A mostly helical protein surface that mixes greasy side chains with charged ones poses a double problem. A binder has to cover the nonpolar parts closely enough to displace water, while leaving each charge either wet or paired. The site studied here, on RemQ from Streptomyces, was such a surface, and the binder was an 87-residue, three-helix miniprotein.

Target sequence: MSSGSRGRRRGTGDTRAQILDAARSAFAAHGYQATTLRAVAYAAGVDASLIHHFFGPKEALFRAATGREPHLAGLTSGALASGDGERVLRACLDQWESPEQRAPVLAVVRSTLAHAPAAARLRDFVSVELQSALAGQLGGADAEVRAALVGSQLIGLMVARHVVPVEPLASADRDTVVGLLAPALGRCLGETPEG

Starting binder sequence: MSRAELLFLILNQYMYIMGQIEIYREERAALADEDEEALEELERDARRRLRADAREYEELVRYGYRNGLISRERARRLLRNLRELVQ

All structures and binding outcomes below were computational predictions, and none was measured. Each trial made replacements in the baseline, the best binder up to that point, and was compared with it.

## Trial 1: binder positions 16 and 23

Phenylalanine in place of Tyr16 and asparagine in place of Ile23, both in helix 1, were predicted to weaken binding. The ring at 16 kept the target's Pro104 but exchanged His71 for Gln101. Ile23 had rested on the target's Ala103, Pro104 and Ala107, which asparagine only grazed. A polar amide probably suited that nonpolar patch poorly, though either replacement could have been responsible.

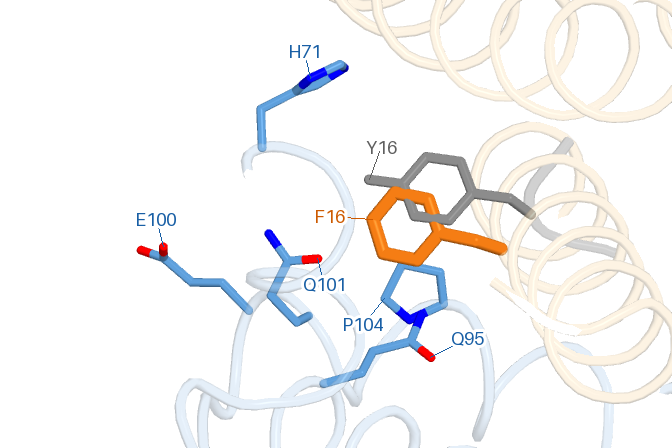
Phenylalanine in place of Tyr16 near target His71, Gln101 and Pro104, with the old side chain gray, the new one orange and target residues blue. In every panel, a dashed line is a polar contact in that particular model; the text goes by what most predictions agree on, which may be fewer bonds.

## Trial 2: binder positions 19 and 56

With leucine in place of Gly19 and arginine in place of Glu56, the design ranked far lower. No reliable bound arrangement emerged. Gly19, in helix 1, had lain near the target's Pro104, Ala107 and Val108, perhaps with no room for a side chain. In helix 2, Glu56 had formed a salt bridge with target Arg68, which an arginine would instead repel.

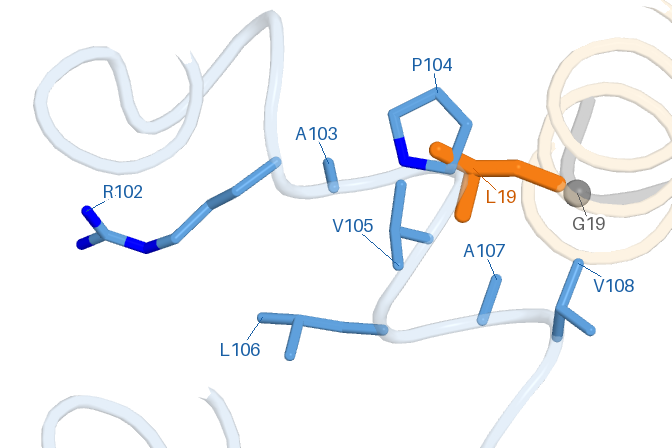
Leucine in place of Gly19, laid onto the earlier design's pose near target Pro104, Ala107 and Val108.

## Trial 3: binder positions 12 and 81

Methionine in place of Asn12 and histidine in place of Asn81 were expected to help. The binder shifted, and position 12 left the target's Leu72 for Ala91, Cys92 and Gln95, plausibly a good fit for a flexible, nonpolar chain. In helix 3, His81 kept the contact with target Phe125 and added a hydrogen bond to Glu129. The credit could not be divided, and both replacements entered the baseline.

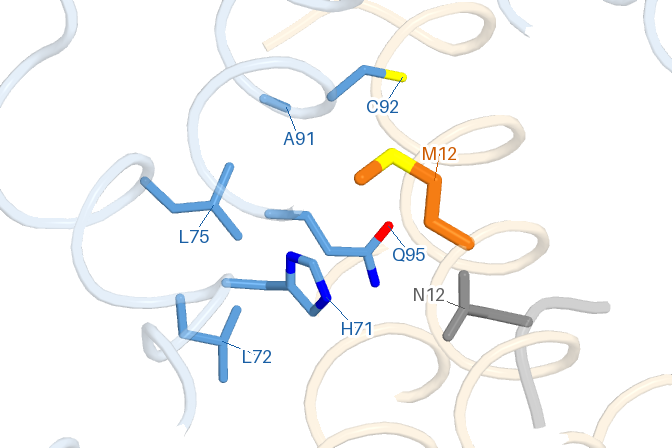
Methionine in place of Asn12, with target Leu72, Ala91, Cys92 and Gln95.

## Trial 4: binder positions 14 and 26

The predicted effect of isoleucine in place of Tyr14 and tyrosine in place of Glu26 was strongly negative. Tyr14 had spanned the target's Arg121 and Phe125, whereas the shorter isoleucine reached only Phe125. Farther along helix 1, Tyr26 gave up the salt bridge to target Arg110 and found no lasting partner. Both losses may have mattered.

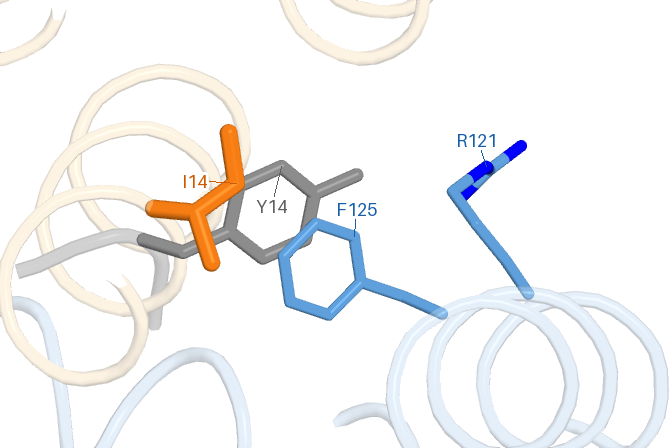
Isoleucine in place of Tyr14, beside target Arg121 and Phe125.

## Trial 5: binder positions 26 and 77

Tyrosine in place of Glu26, this time with lysine in place of Arg77, ranked much lower. The link to target Arg110 again vanished. In helix 3, Lys77 still touched target Glu129 but made no salt bridge, and the binder's His81 lost its hydrogen bond to that glutamate. Positive charge alone apparently did not reproduce the reach and geometry of arginine.

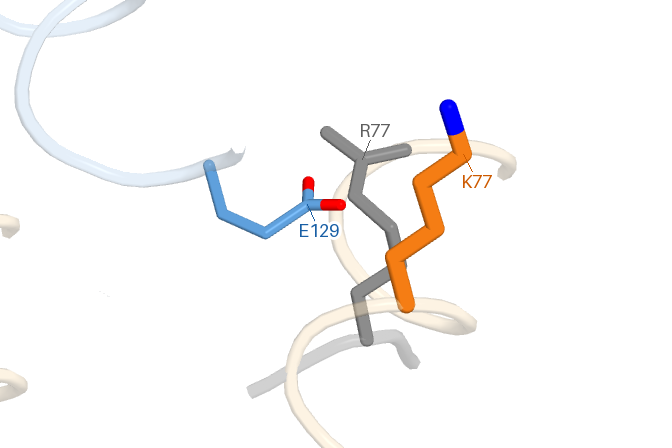
Lysine in place of Arg77, beside target Glu129.

## Trial 6: binder positions 22 and 77

Valine in place of Glu22 and tyrosine in place of Arg77 were predicted to be harmful. Valine preserved helix 1's contacts with the target's Ala107 and Ser111. Tyr77, however, had no consistent partner, and as the binder moved, its His81 also left target Glu129. The contacts pointed toward position 77, without clearing the valine.

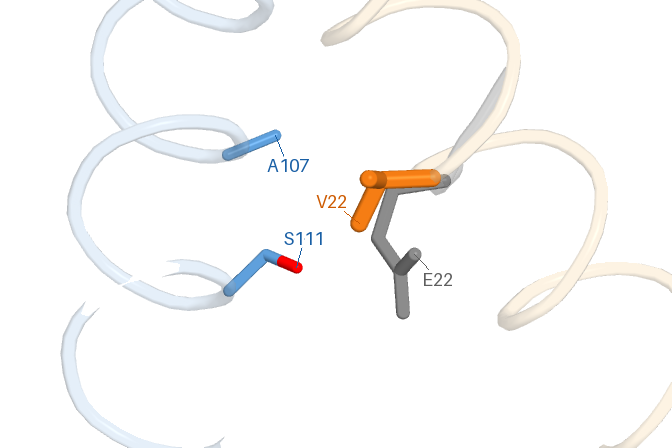
Valine in place of Glu22, near target Ala107 and Ser111.

## Trial 7: binder positions 5, 18 and 78

Arginine in place of Glu5, leucine in place of Met18 and serine in place of Leu78 were together expected to hurt badly. Early in helix 1, the charge reversal removed a salt bridge to target Arg87, and Arg5 lay against target Ala79 and Leu189 instead. Leu18 only brushed the target's Val108 and Leu122, where methionine had nestled. In helix 3, Ser78 lost target Phe125. New contacts near the shifted binder's N-terminus evidently did not compensate.

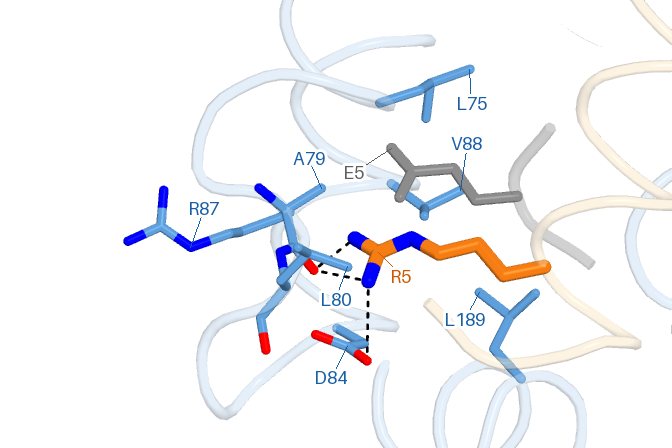
Arginine in place of Glu5, with target Ala79, Asp84, Arg87 and Leu189.

## Trial 8: binder position 77

On its own, isoleucine in place of Arg77 was predicted to weaken binding. The short, uncharged side chain hardly reached target Glu129, and the salt bridge disappeared. So did hydrogen bonds from the binder's His81 to Glu129 and from its Arg74 to target Ser132. This isolated replacement suggested that Arg77 supported a wider polar network.

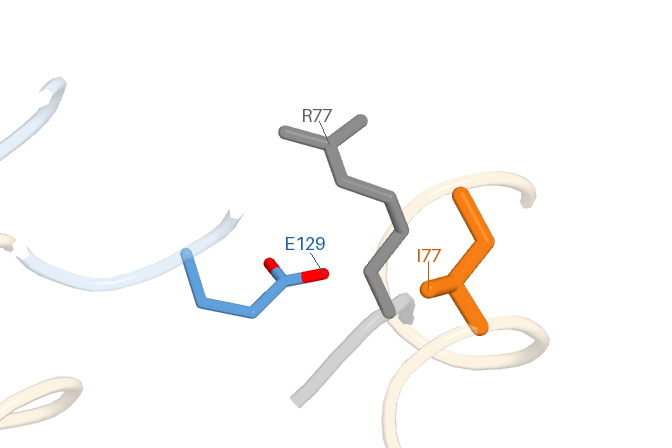
Isoleucine in place of Arg77, near target Glu129.

## Trial 9: binder positions 11 and 78

Glutamate in place of Leu11 and serine in place of Leu78 ranked far below the baseline. The prediction settled on no dependable complex. From helices 1 and 3, the two leucines had both covered the target's Phe125, with Leu11 also meeting Val126. Putting a charge and a hydroxyl there probably made that greasy surface costly to bury.

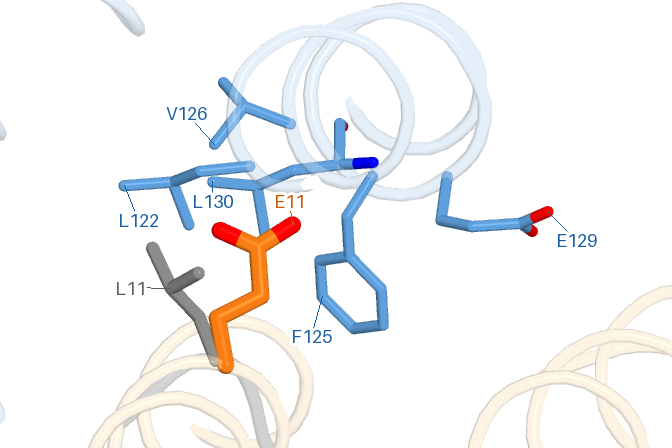
Glutamate in place of Leu11, laid onto the earlier design's pose near target Phe125, Val126 and Leu130.

## Trial 10: binder position 57

For tryptophan in place of Tyr57, the predicted effect was negative. The larger ring in helix 2 pressed against target Phe125, which tyrosine had only skimmed. But the binder moved, separating its Gln20 from target Pro104 and its Arg74 from target Ser132. The local gain seemed to cost a better fit elsewhere.

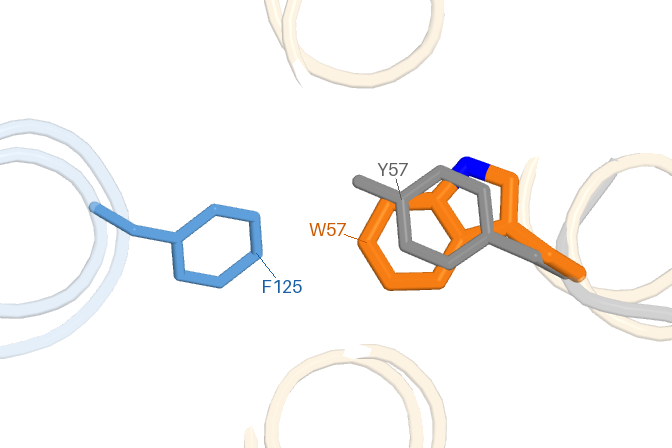
Tryptophan in place of Tyr57 beside target Phe125, with the old binder laid onto the new pose.

## Trial 11: binder positions 41 and 78

Aspartate in place of Glu41 and alanine in place of Leu78 were predicted to weaken binding greatly. Position 41, in helix 2, had no regular target partner before or after. Ala78 lost the target's Phe125 and scarcely met Glu129, and the binder repositioned. Every trial that shrank Leu78 had fared very poorly, which implicated its nonpolar bulk, although it was never changed alone.

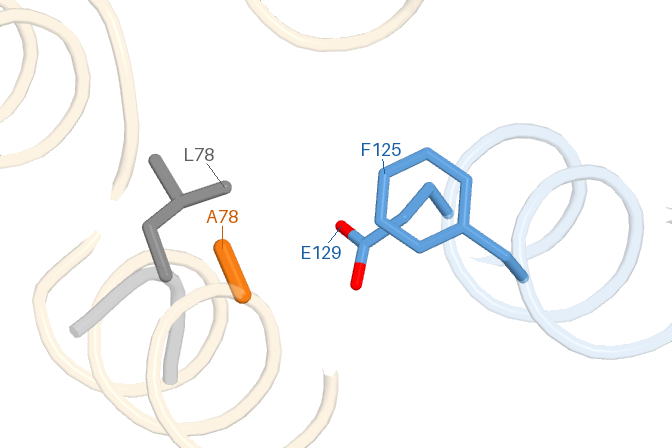
Alanine in place of Leu78, near target Phe125 and Glu129.

## Trial 12: binder positions 7, 48 and 49

Valine in place of Leu7, histidine in place of Arg48 and tyrosine in place of Arg49 were predicted to be harmless, with no clear gain. Val7 maintained helix 1's nonpolar contacts with the target's Leu130 and Leu134. In helix 2, His48 stayed marginal near target Ala28, while Tyr49 picked up target Arg24. The binder's Glu56 lost its salt bridge to target Arg68. The baseline stood.

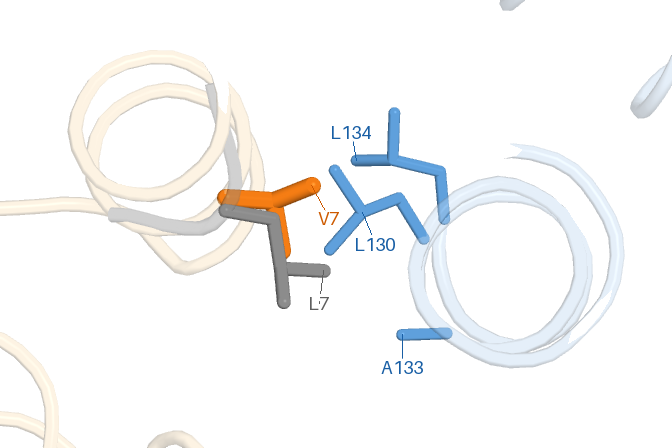
Valine in place of Leu7, with target Leu130, Ala133 and Leu134.

## Trial 13: binder position 20

Tryptophan in place of Gln20 was predicted to strengthen binding. Both side chains reached target Pro104 from helix 1, but an indole offers proline a broad, flat face, which may explain the gain. The binder's Arg49 also formed a salt bridge with target Glu100, although some contacts lapsed, including Met18's with target Leu122. Trp20 joined the baseline.

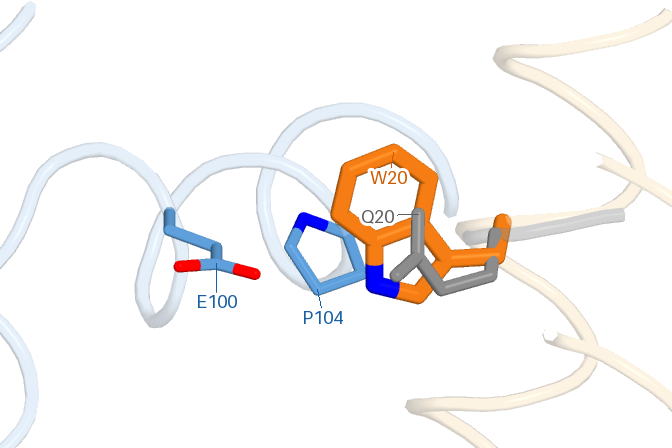
Tryptophan in place of Gln20, beside target Glu100 and Pro104.

## Trial 14: binder positions 14 and 20

Phenylalanine in place of Tyr14, combined with leucine in place of Trp20, ranked lower. Phe14 held on to target Phe125, but Leu20 made only slight contact with target Pro104, and the bridge from binder Arg49 to target Glu100 disappeared. This fitted a preference for a large ring at 20, though the missing hydroxyl at 14 could also have contributed.

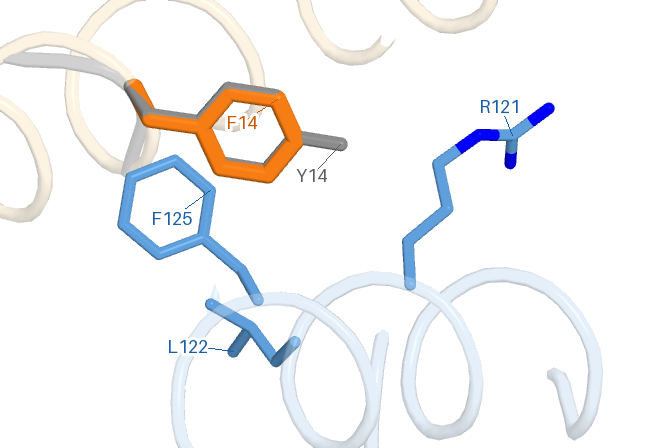
Phenylalanine in place of Tyr14, with target Arg121, Leu122 and Phe125.

## Trial 15: binder positions 11 and 12

The ranking was essentially unchanged by methionine in place of Leu11 and phenylalanine in place of Met12. Met11 retained the target's Phe125 and Leu130 but lost Val126. Phe12 settled against target Leu75, which methionine had only brushed in this baseline. These nonpolar exchanges may have been tolerated or may have offset each other, and neither was kept.

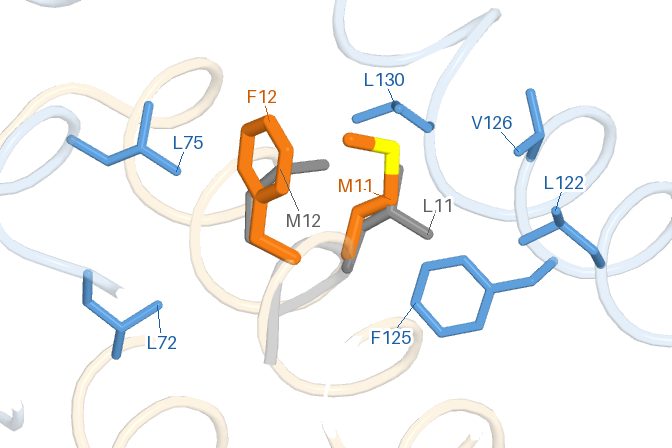
Methionine in place of Leu11 and phenylalanine in place of Met12, near target Leu75, Phe125, Val126 and Leu130.

## Trial 16: binder positions 11, 16 and 18

Alanine in place of Leu11, isoleucine in place of Tyr16 and tryptophan in place of Met18 were predicted to be helpful. Trp18 kept the target's Val108 and Ala118 and extended over Arg121 and Leu122. Ile16 retained target Pro104 but released His71, while Ala11 largely withdrew from target Phe125 and Leu130. The binder shifted, and its Phe8 gained target Val150. Smaller side chains may have let helix 1 reseat around the tryptophan, but no replacement was tested alone. All three were kept.

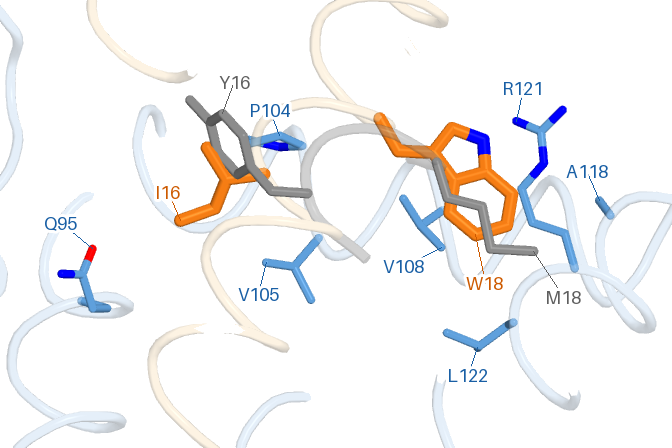
Tryptophan in place of Met18 and isoleucine in place of Tyr16, with target Pro104, Val108, Ala118, Arg121 and Leu122.

## The resulting design

The design from trial 16 was the best overall and ranked far above the start, with a confidently modelled interface. It carried Ala11, Met12, Ile16, Trp18, Trp20 and His81.

Final binder sequence: MSRAELLFLIAMQYMIIWGWIEIYREERAALADEDEEALEELERDARRRLRADAREYEELVRYGYRNGLISRERARRLLRHLRELVQ

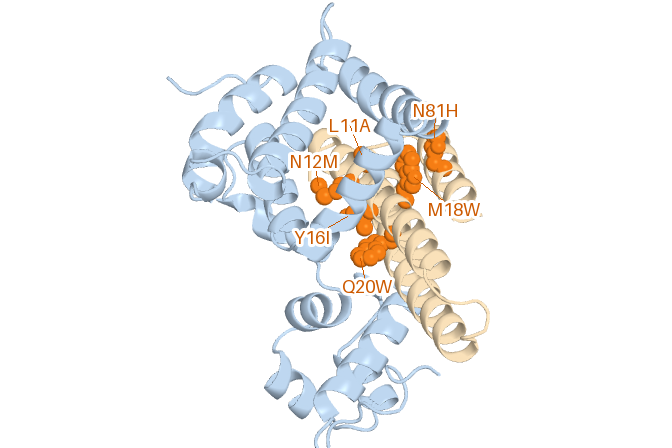
The whole final complex, with the target pale blue, the binder pale orange and side chains that differ from the start as orange spheres.

The predictions favored a largely nonpolar face on helix 1. Binder Phe8 lay among target Val88, Leu130, Leu134, Val150 and Leu154, while Met15 and Trp18 covered target Val108 and Leu122. Around target Pro104, the preferred combination was a broad ring at 20, isoleucine at 16 and 23, and glycine at 19. Position 12 accepted methionine or phenylalanine, and position 11 took nonpolar residues of varied size.

The predictions also favored surrounding target Phe125 with binder Tyr14, Leu78 and His81, and pairing target Glu129 with Arg74, Arg77 and His81. Arginine at 77 and tryptophan at 20 had the most direct support. Glutamates at binder positions 5 and 26 seemed worth keeping on weaker evidence, since the salt bridge from Glu26 was absent from the final model.

The changes to avoid, several inferred only from combined replacements, were shrinking Leu78, replacing Arg77, adding bulk at 19 or 57, and putting charged or polar groups at 11 or 23.